Designing a minibinder against a glyoxylase I family protein

The target is a glyoxylase I family protein from Amycolatopsis. Its site is a set of strands and neighboring loops, where charged side chains surround a few nonpolar ones. The binder is a helical protein of 90 residues. Every structure and outcome here is a computed prediction, and none comes from an experiment.

Target sequence: MPRSAPTGVGKKDGHKNMSKLRSVHHLALTVTDVDRSVPWYARVLELEESARRDDPETGLRKVVLRSPGDEFAVMLVQHAEQARRSFDERRTGLDHVAFKVSSHADLAEWERRLTEYGVTYTPASSSRTLPGAAVIVFRDPDGIQLEVWADPEP

Starting binder: SRRRFRRRADRFMDRGERLLRRLRRGGDPRAIRREMLRLARAFFGRGPSPLLRELYRRAEAAARSPEALDRFLDFALDVIGKLPEAVERQ

Structure prediction before any mutation:
């Protein structure tokens, strides 16, 4: 992987920048049934399965799905344990996941896609906390809260 | 070729799971080690990259226990699933 990106950072203050986290590489989400969730995520979020692992003796199943352009991945994990509780954002842990799109026009396209796939969603609306941002809210097959988010336009 | 890579990756993972089942059931660790290394060489190839060196270090040790082989298959899943371009060129 070439590291030829130009650096325009001067040493104006005499300090060198520390290494920084760049982005979220992937998410791992516990799901109750990968046979249900994998096609849902692949179809609805336009992700592509890149690898999987199934251990029939324990019941552990893991599937990696990648975004178009390989910008991030979602791993779906079905654990061996049989606790089958639905998602609850009030339980300590994950509250929701937001996926970014490039523009507000993209949100209308996403609303049509969700409608076509029979996914219930809250129509695109302004963010309560960030003026100009807009968001669609929906849920995966286990009730995990998902968003499609567009930043304020410049 | 993306389709061919995916089919080869699926076969590798499936055969690795079969080796894990054999090890859990008391299969011969030396035979399982040899098979695991053969599968890894056929799928990942050889090369000087730090990633492949680490992969083969783990593959070499994988048959020491069912737990080690399980961890190796998780590592391989991550490499194949999350870094496919680094693997496909091999």

The binder faces the site mainly with its first and fourth helices. Each step edits the best design so far, called the parent, and is compared with it.

Q: True or false: R2Y with M13L is predicted to favor binding.

A: False; predicted binding falls sharply. In the parent's first helix, Arg2 forms a salt bridge with target Glu48, and Met13 rests against target Arg53. The variant has no reliable docked position, and either edit could be responsible.

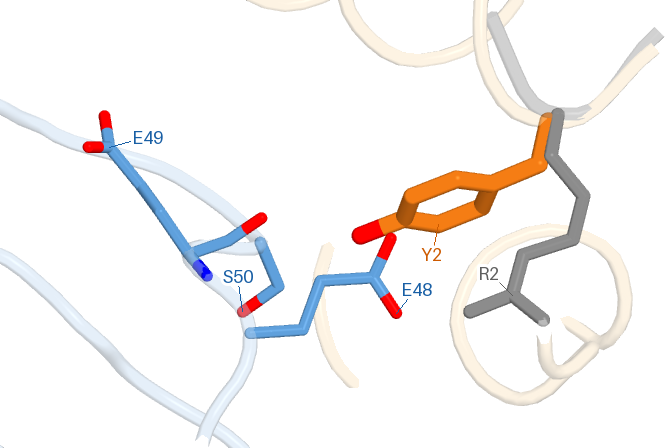
R2Y laid onto the parent's pose near target Glu48, Glu49 and Ser50, with the old side chain gray, the new one orange and target residues blue. Each close-up shows one of several predicted models, with close polar atoms joined by dashes; the text goes by what most predictions agree on, which may be fewer bonds.

Q: What does E17D do to predicted affinity?

A: It lowers it. Glu17, in the first helix, touches target Arg53 and Asp54 and pairs with Arg53's charge, but also sits near the negative Asp55. No dependable pose emerges with aspartate, which may keep that repulsion while being too short for the salt bridge.

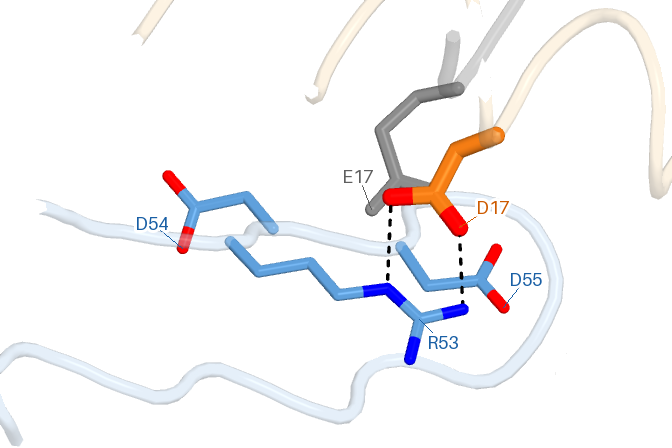
E17D beside target Arg53, Asp54 and Asp55.

Q: Is the variant with R2N and M13S expected to keep, gain or lose binding?

A: It is likely to lose a great deal, and its placement is uncertain. Asparagine has no charge to offer target Glu48, and serine has little surface to lay against target Arg53. The two effects cannot be separated.

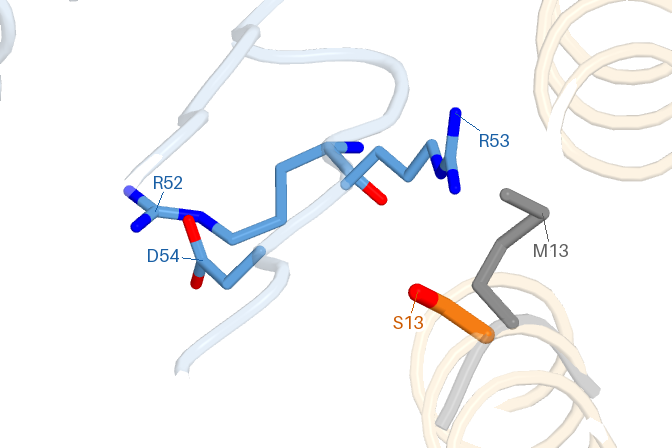
M13S laid onto the parent's pose near target Arg52, Arg53 and Asp54.

Q: True or false: D74E with L77W should favor binding.

A: False; the pair is predicted to disfavor it strongly. In the fourth helix, Asp74 bridges target Arg53 and Lys62, while Leu77 nestles among target Ala51, Arg52, Arg53, Lys62 and Val64. Larger side chains may crowd this spot, though the variant yields no trustworthy pose to check.

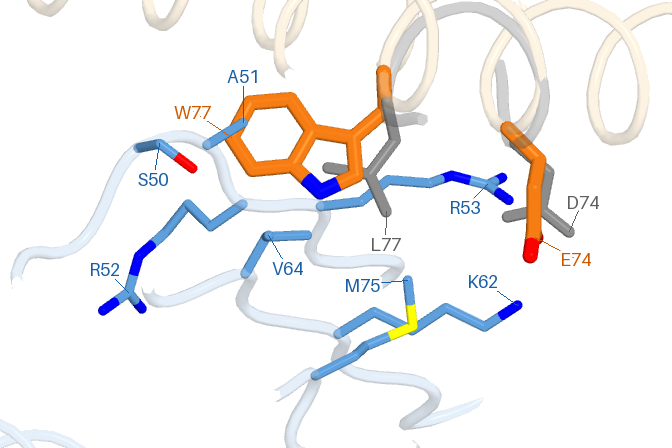
L77W and D74E laid onto the parent's pose, with target residues including Ala51, Arg53, Lys62 and Val64.

Q: What do D70E and L77R do to modelled affinity?

A: They lower it greatly, leaving no settled pose. The binder's Asp70, also in the fourth helix, holds target Arg53 by a salt bridge and a backbone hydrogen bond. Lengthening it could upset that geometry, and Arg77 would bring bulk and positive charge close to target Arg53 and Lys62.

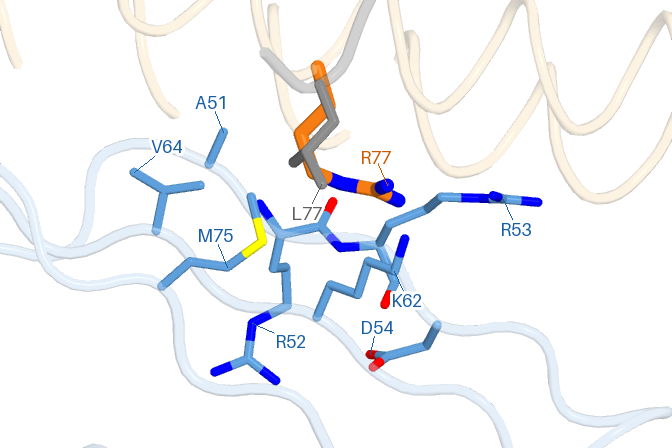
L77R laid onto the parent's pose, with target residues including Ala51, Arg53, Lys62 and Val64.

Q: Should R21Q keep, gain or lose binding?

A: It is likely to keep it. Arg21, in the first helix, leans on target Glu57. Glutamine instead hydrogen bonds to target Asp55 and touches Pro56 in the same stretch, apparently an even trade. The parent stays.

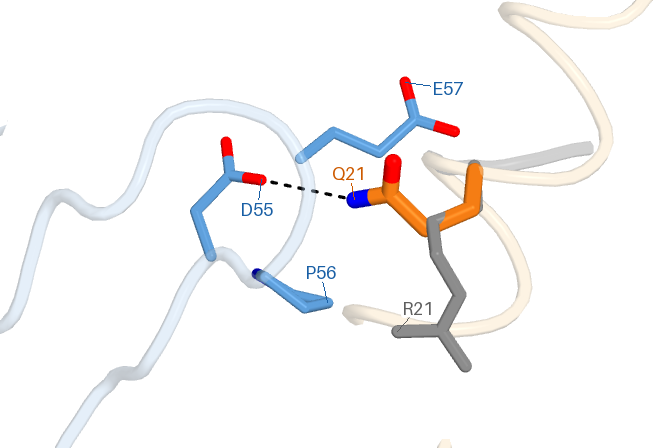
R21Q beside target Asp55, Pro56 and Glu57.

Q: True or false: R21K with I80K is computed to favor binding.

A: False; computed binding is much weaker, with no clear docking. Ile80, in the fourth helix, covers target Ala51, a nonpolar contact poorly suited to a charged lysine. Since position 21 tolerates glutamine, I80K is the likelier cause, but it is not tested alone.

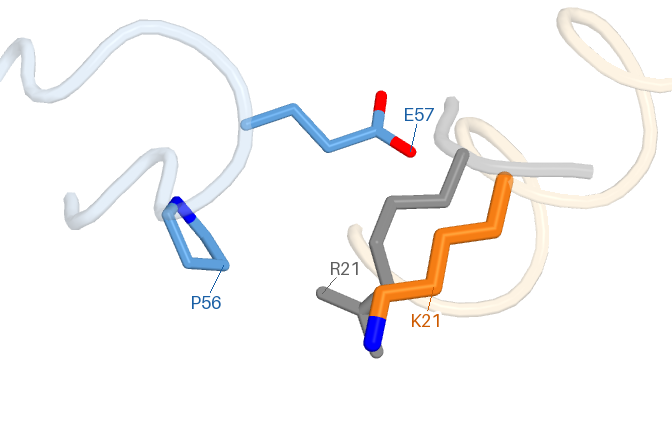
R21K laid onto the parent's pose near target Pro56 and Glu57.

Q: What does M13Q do to expected affinity?

A: It lowers it sharply, and the pose becomes unreliable. This single edit shows that position 13 matters. Glutamine is about as long as methionine but polar, so the flexible, nonpolar chain of Met13 probably suits the hydrocarbon stem of target Arg53 better.

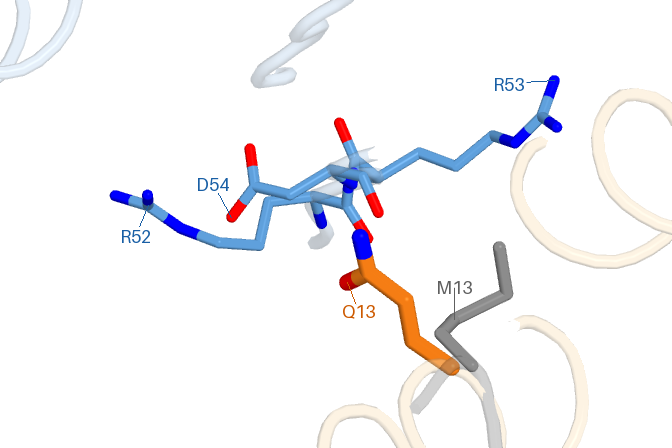
M13Q laid onto the parent's pose near target Arg52, Arg53 and Asp54.

Q: Is the variant with R6Y and K82Y expected to keep, gain or lose binding?

A: It is likely to gain, and it becomes the parent. In the first helix, Arg6 only grazes target Glu49 and Ser50, whereas Tyr6 lies against Glu48 and Ser50. In the fourth, Tyr82 gives up lysine's hydrogen bond to target His26 but keeps contact with His25, His26 and Val64 and adds Ala73, a patch that plausibly suits a ring. The binder's Glu85 also gains a salt bridge with target Arg66. Either edit may drive the gain.

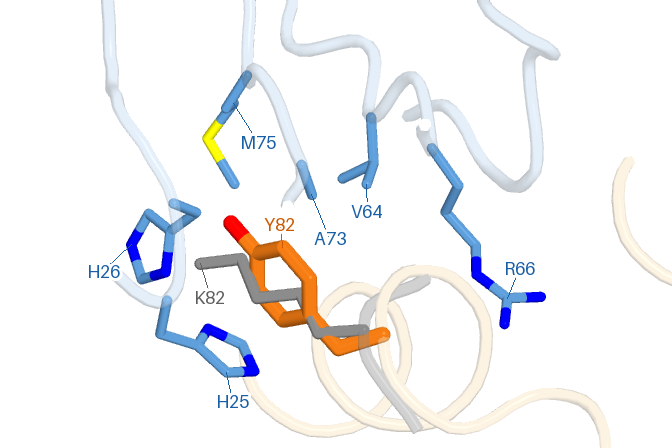
K82Y among target His25, His26, Val64, Arg66, Ala73 and Met75.

Q: True or false: D10E with R24N is predicted to favor binding.

A: False; it is predicted to disfavor it. Both sit in the first helix. Glu10 escapes Asp10's closeness to the negative target Glu49, but only brushes Arg52. Asn24 loses Arg24's salt bridges to target Asp55 and Glu57, probably the greater cost.

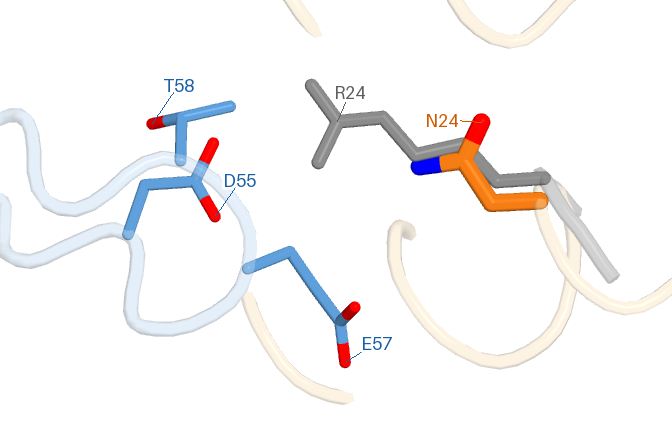
R24N near target Asp55, Glu57 and Thr58.

Q: What does E17T do to predicted affinity?

A: It raises it, and the edit is carried forward. Threonine gives up the salt bridge to target Arg53, but removes a negative charge beside Asp55 and hydrogen bonds to the backbone of Asp54. With aspartate faring worse here, neutrality seems more useful than shortness alone.

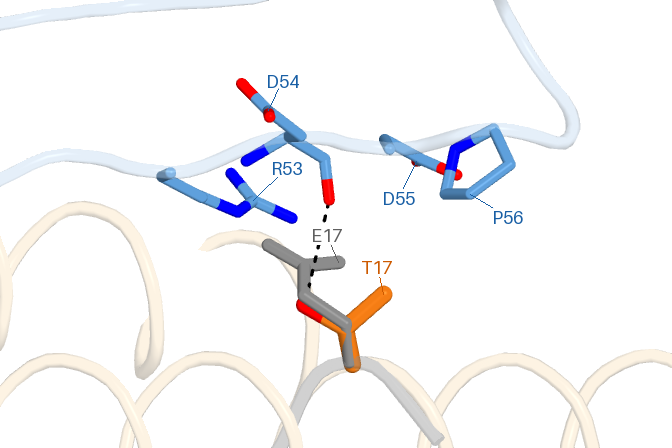
E17T beside target Arg53, Asp54, Asp55 and Pro56.

Q: Should R24M with E85N keep, gain or lose binding?

A: It is likely to lose heavily. Met24 makes no lasting contact where arginine bridges target Asp55 and Glu57. Asn85, in the fifth helix, hardly reaches target Arg66, glutamate's former partner. The binder's Arg21 picks up a salt bridge to Glu57, apparently too little to compensate.

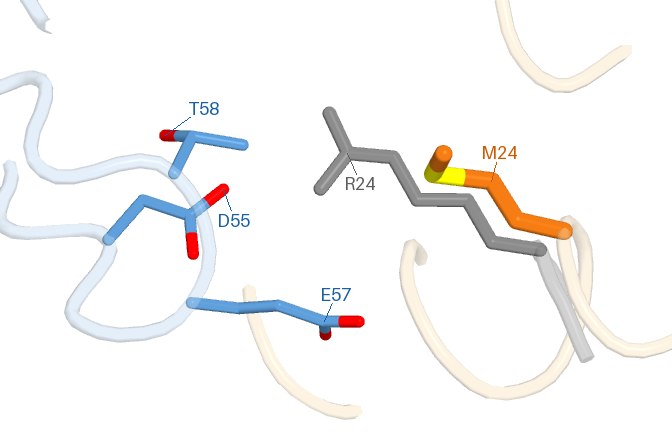
R24M near target Asp55, Glu57 and Thr58.

Q: True or false: Y6R with G47R is modelled to favor binding.

A: True, and this becomes the parent. The restored Arg6 trades tyrosine's contacts with target Glu48 and Ser50 for packing and a salt bridge with Glu49. Position 47, in a binder loop, has no lasting target contact before or after, so contacts cannot explain any part it plays. The result suggests that Tyr82 is the more useful of the two tyrosines.

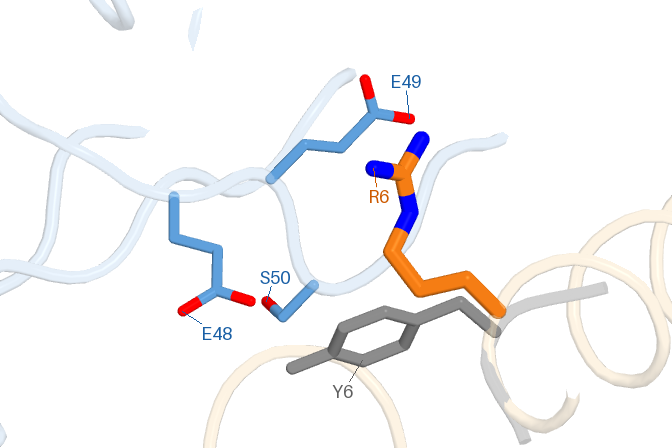
Y6R beside target Glu48, Glu49 and Ser50.

Q: What do R6D and P84D do to computed affinity?

A: They lower it. Asp6 loses the salt bridge to target Glu49, whose charge it now shares. In the fifth helix, Asp84 drops proline's contact with target Arg66, and Glu85's bridge to that arginine goes too. New backbone hydrogen bonds from the binder's Gly81 and Tyr82 to Arg66 do not seem to make up the difference.

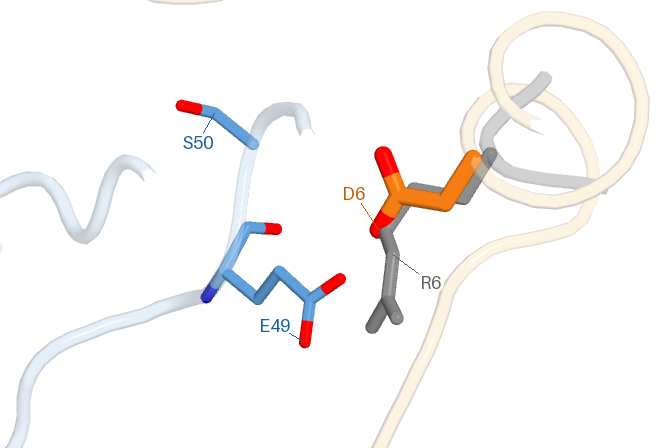
R6D near target Glu49 and Ser50.

Q: Is the variant with L73I and P84L expected to keep, gain or lose binding?

A: It is likely to lose a lot, and no convincing pose is found. Leu73, in the fourth helix, presses against target Arg53, and Pro84 against target Arg66. Both replacements are nonpolar, so shape may be the issue, though neither edit is isolated.

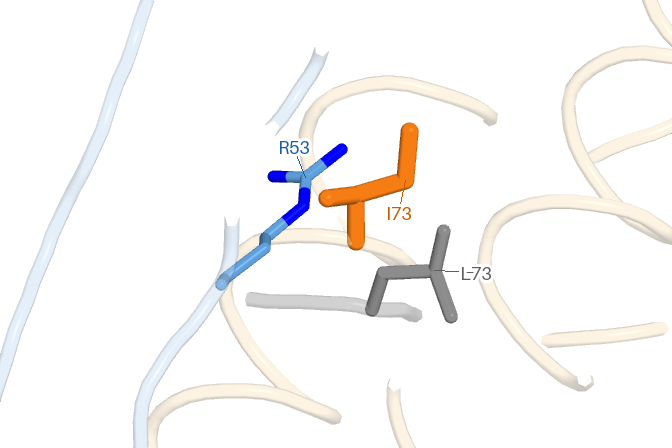
L73I laid onto the parent's pose beside target Arg53.

Q: True or false: R6K is predicted to favor binding.

A: True, and the edit is kept. Lysine retains the packing and salt bridge with target Glu49 and adds contact with Ser50, despite coming near the positive Arg52. Its slimmer tip may fit this strand better.

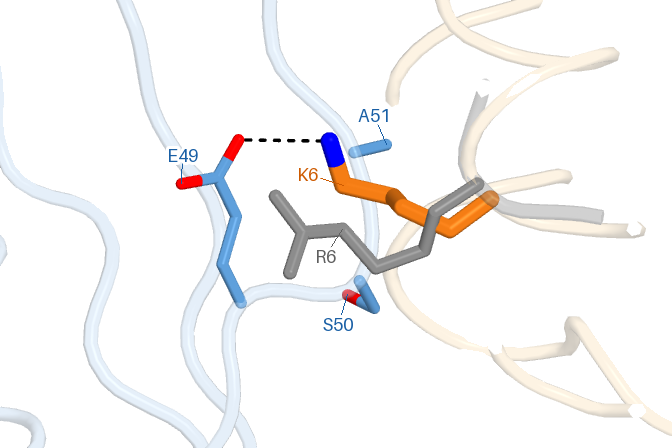
R6K beside target Glu49, Ser50 and Ala51.

That variant is the best overall. It carries R6K, E17T, G47R and K82Y, has a confidently modelled interface, and is predicted to bind far better than the start.

Final binder: SRRRFKRRADRFMDRGTRLLRRLRRGGDPRAIRREMLRLARAFFGRRPSPLLRELYRRAEAAARSPEALDRFLDFALDVIGYLPEAVERQ

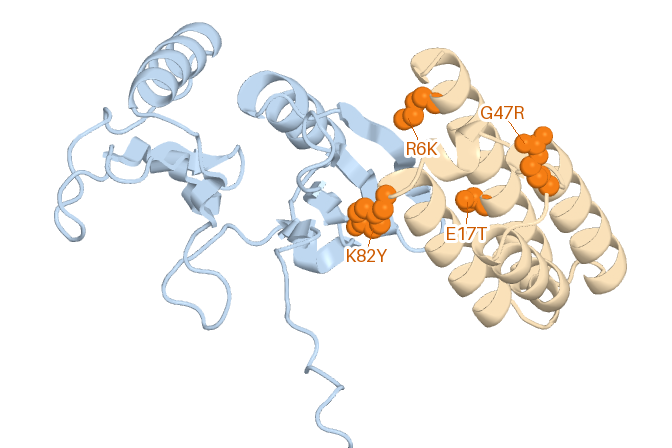
The final complex, with the target pale blue, the binder pale orange and side chains that differ from the start as orange spheres.

The predictions favor a binder that surrounds target Arg53 with Met13, Leu73, Asp70 and Asp74, and covers the Ala51 and Val64 area with Leu77 and Ile80. Tyr82 extends that cover across target His25 and His26 to Ala73 and, in the final model, Met75. Pro84 and Glu85 attend to target Arg66.

Along the first helix, the predictions favor positive charges opposite the target's acids: Arg2 for Glu48, Lys6 for Glu49, and Arg24 and Arg25 for the Asp55 to Glu57 stretch. Position 17 does best with a small neutral threonine, although its hydrogen bond does not persist in the final model, and position 21 accepts arginine or glutamine.

The clearest things to avoid are glutamine at 13 and aspartate at 17. On the weaker evidence of paired edits, the predictions also argue against bulk or charge at 77, lysine at 80, an acid at 6, losing the charge at 24, and replacing Pro84.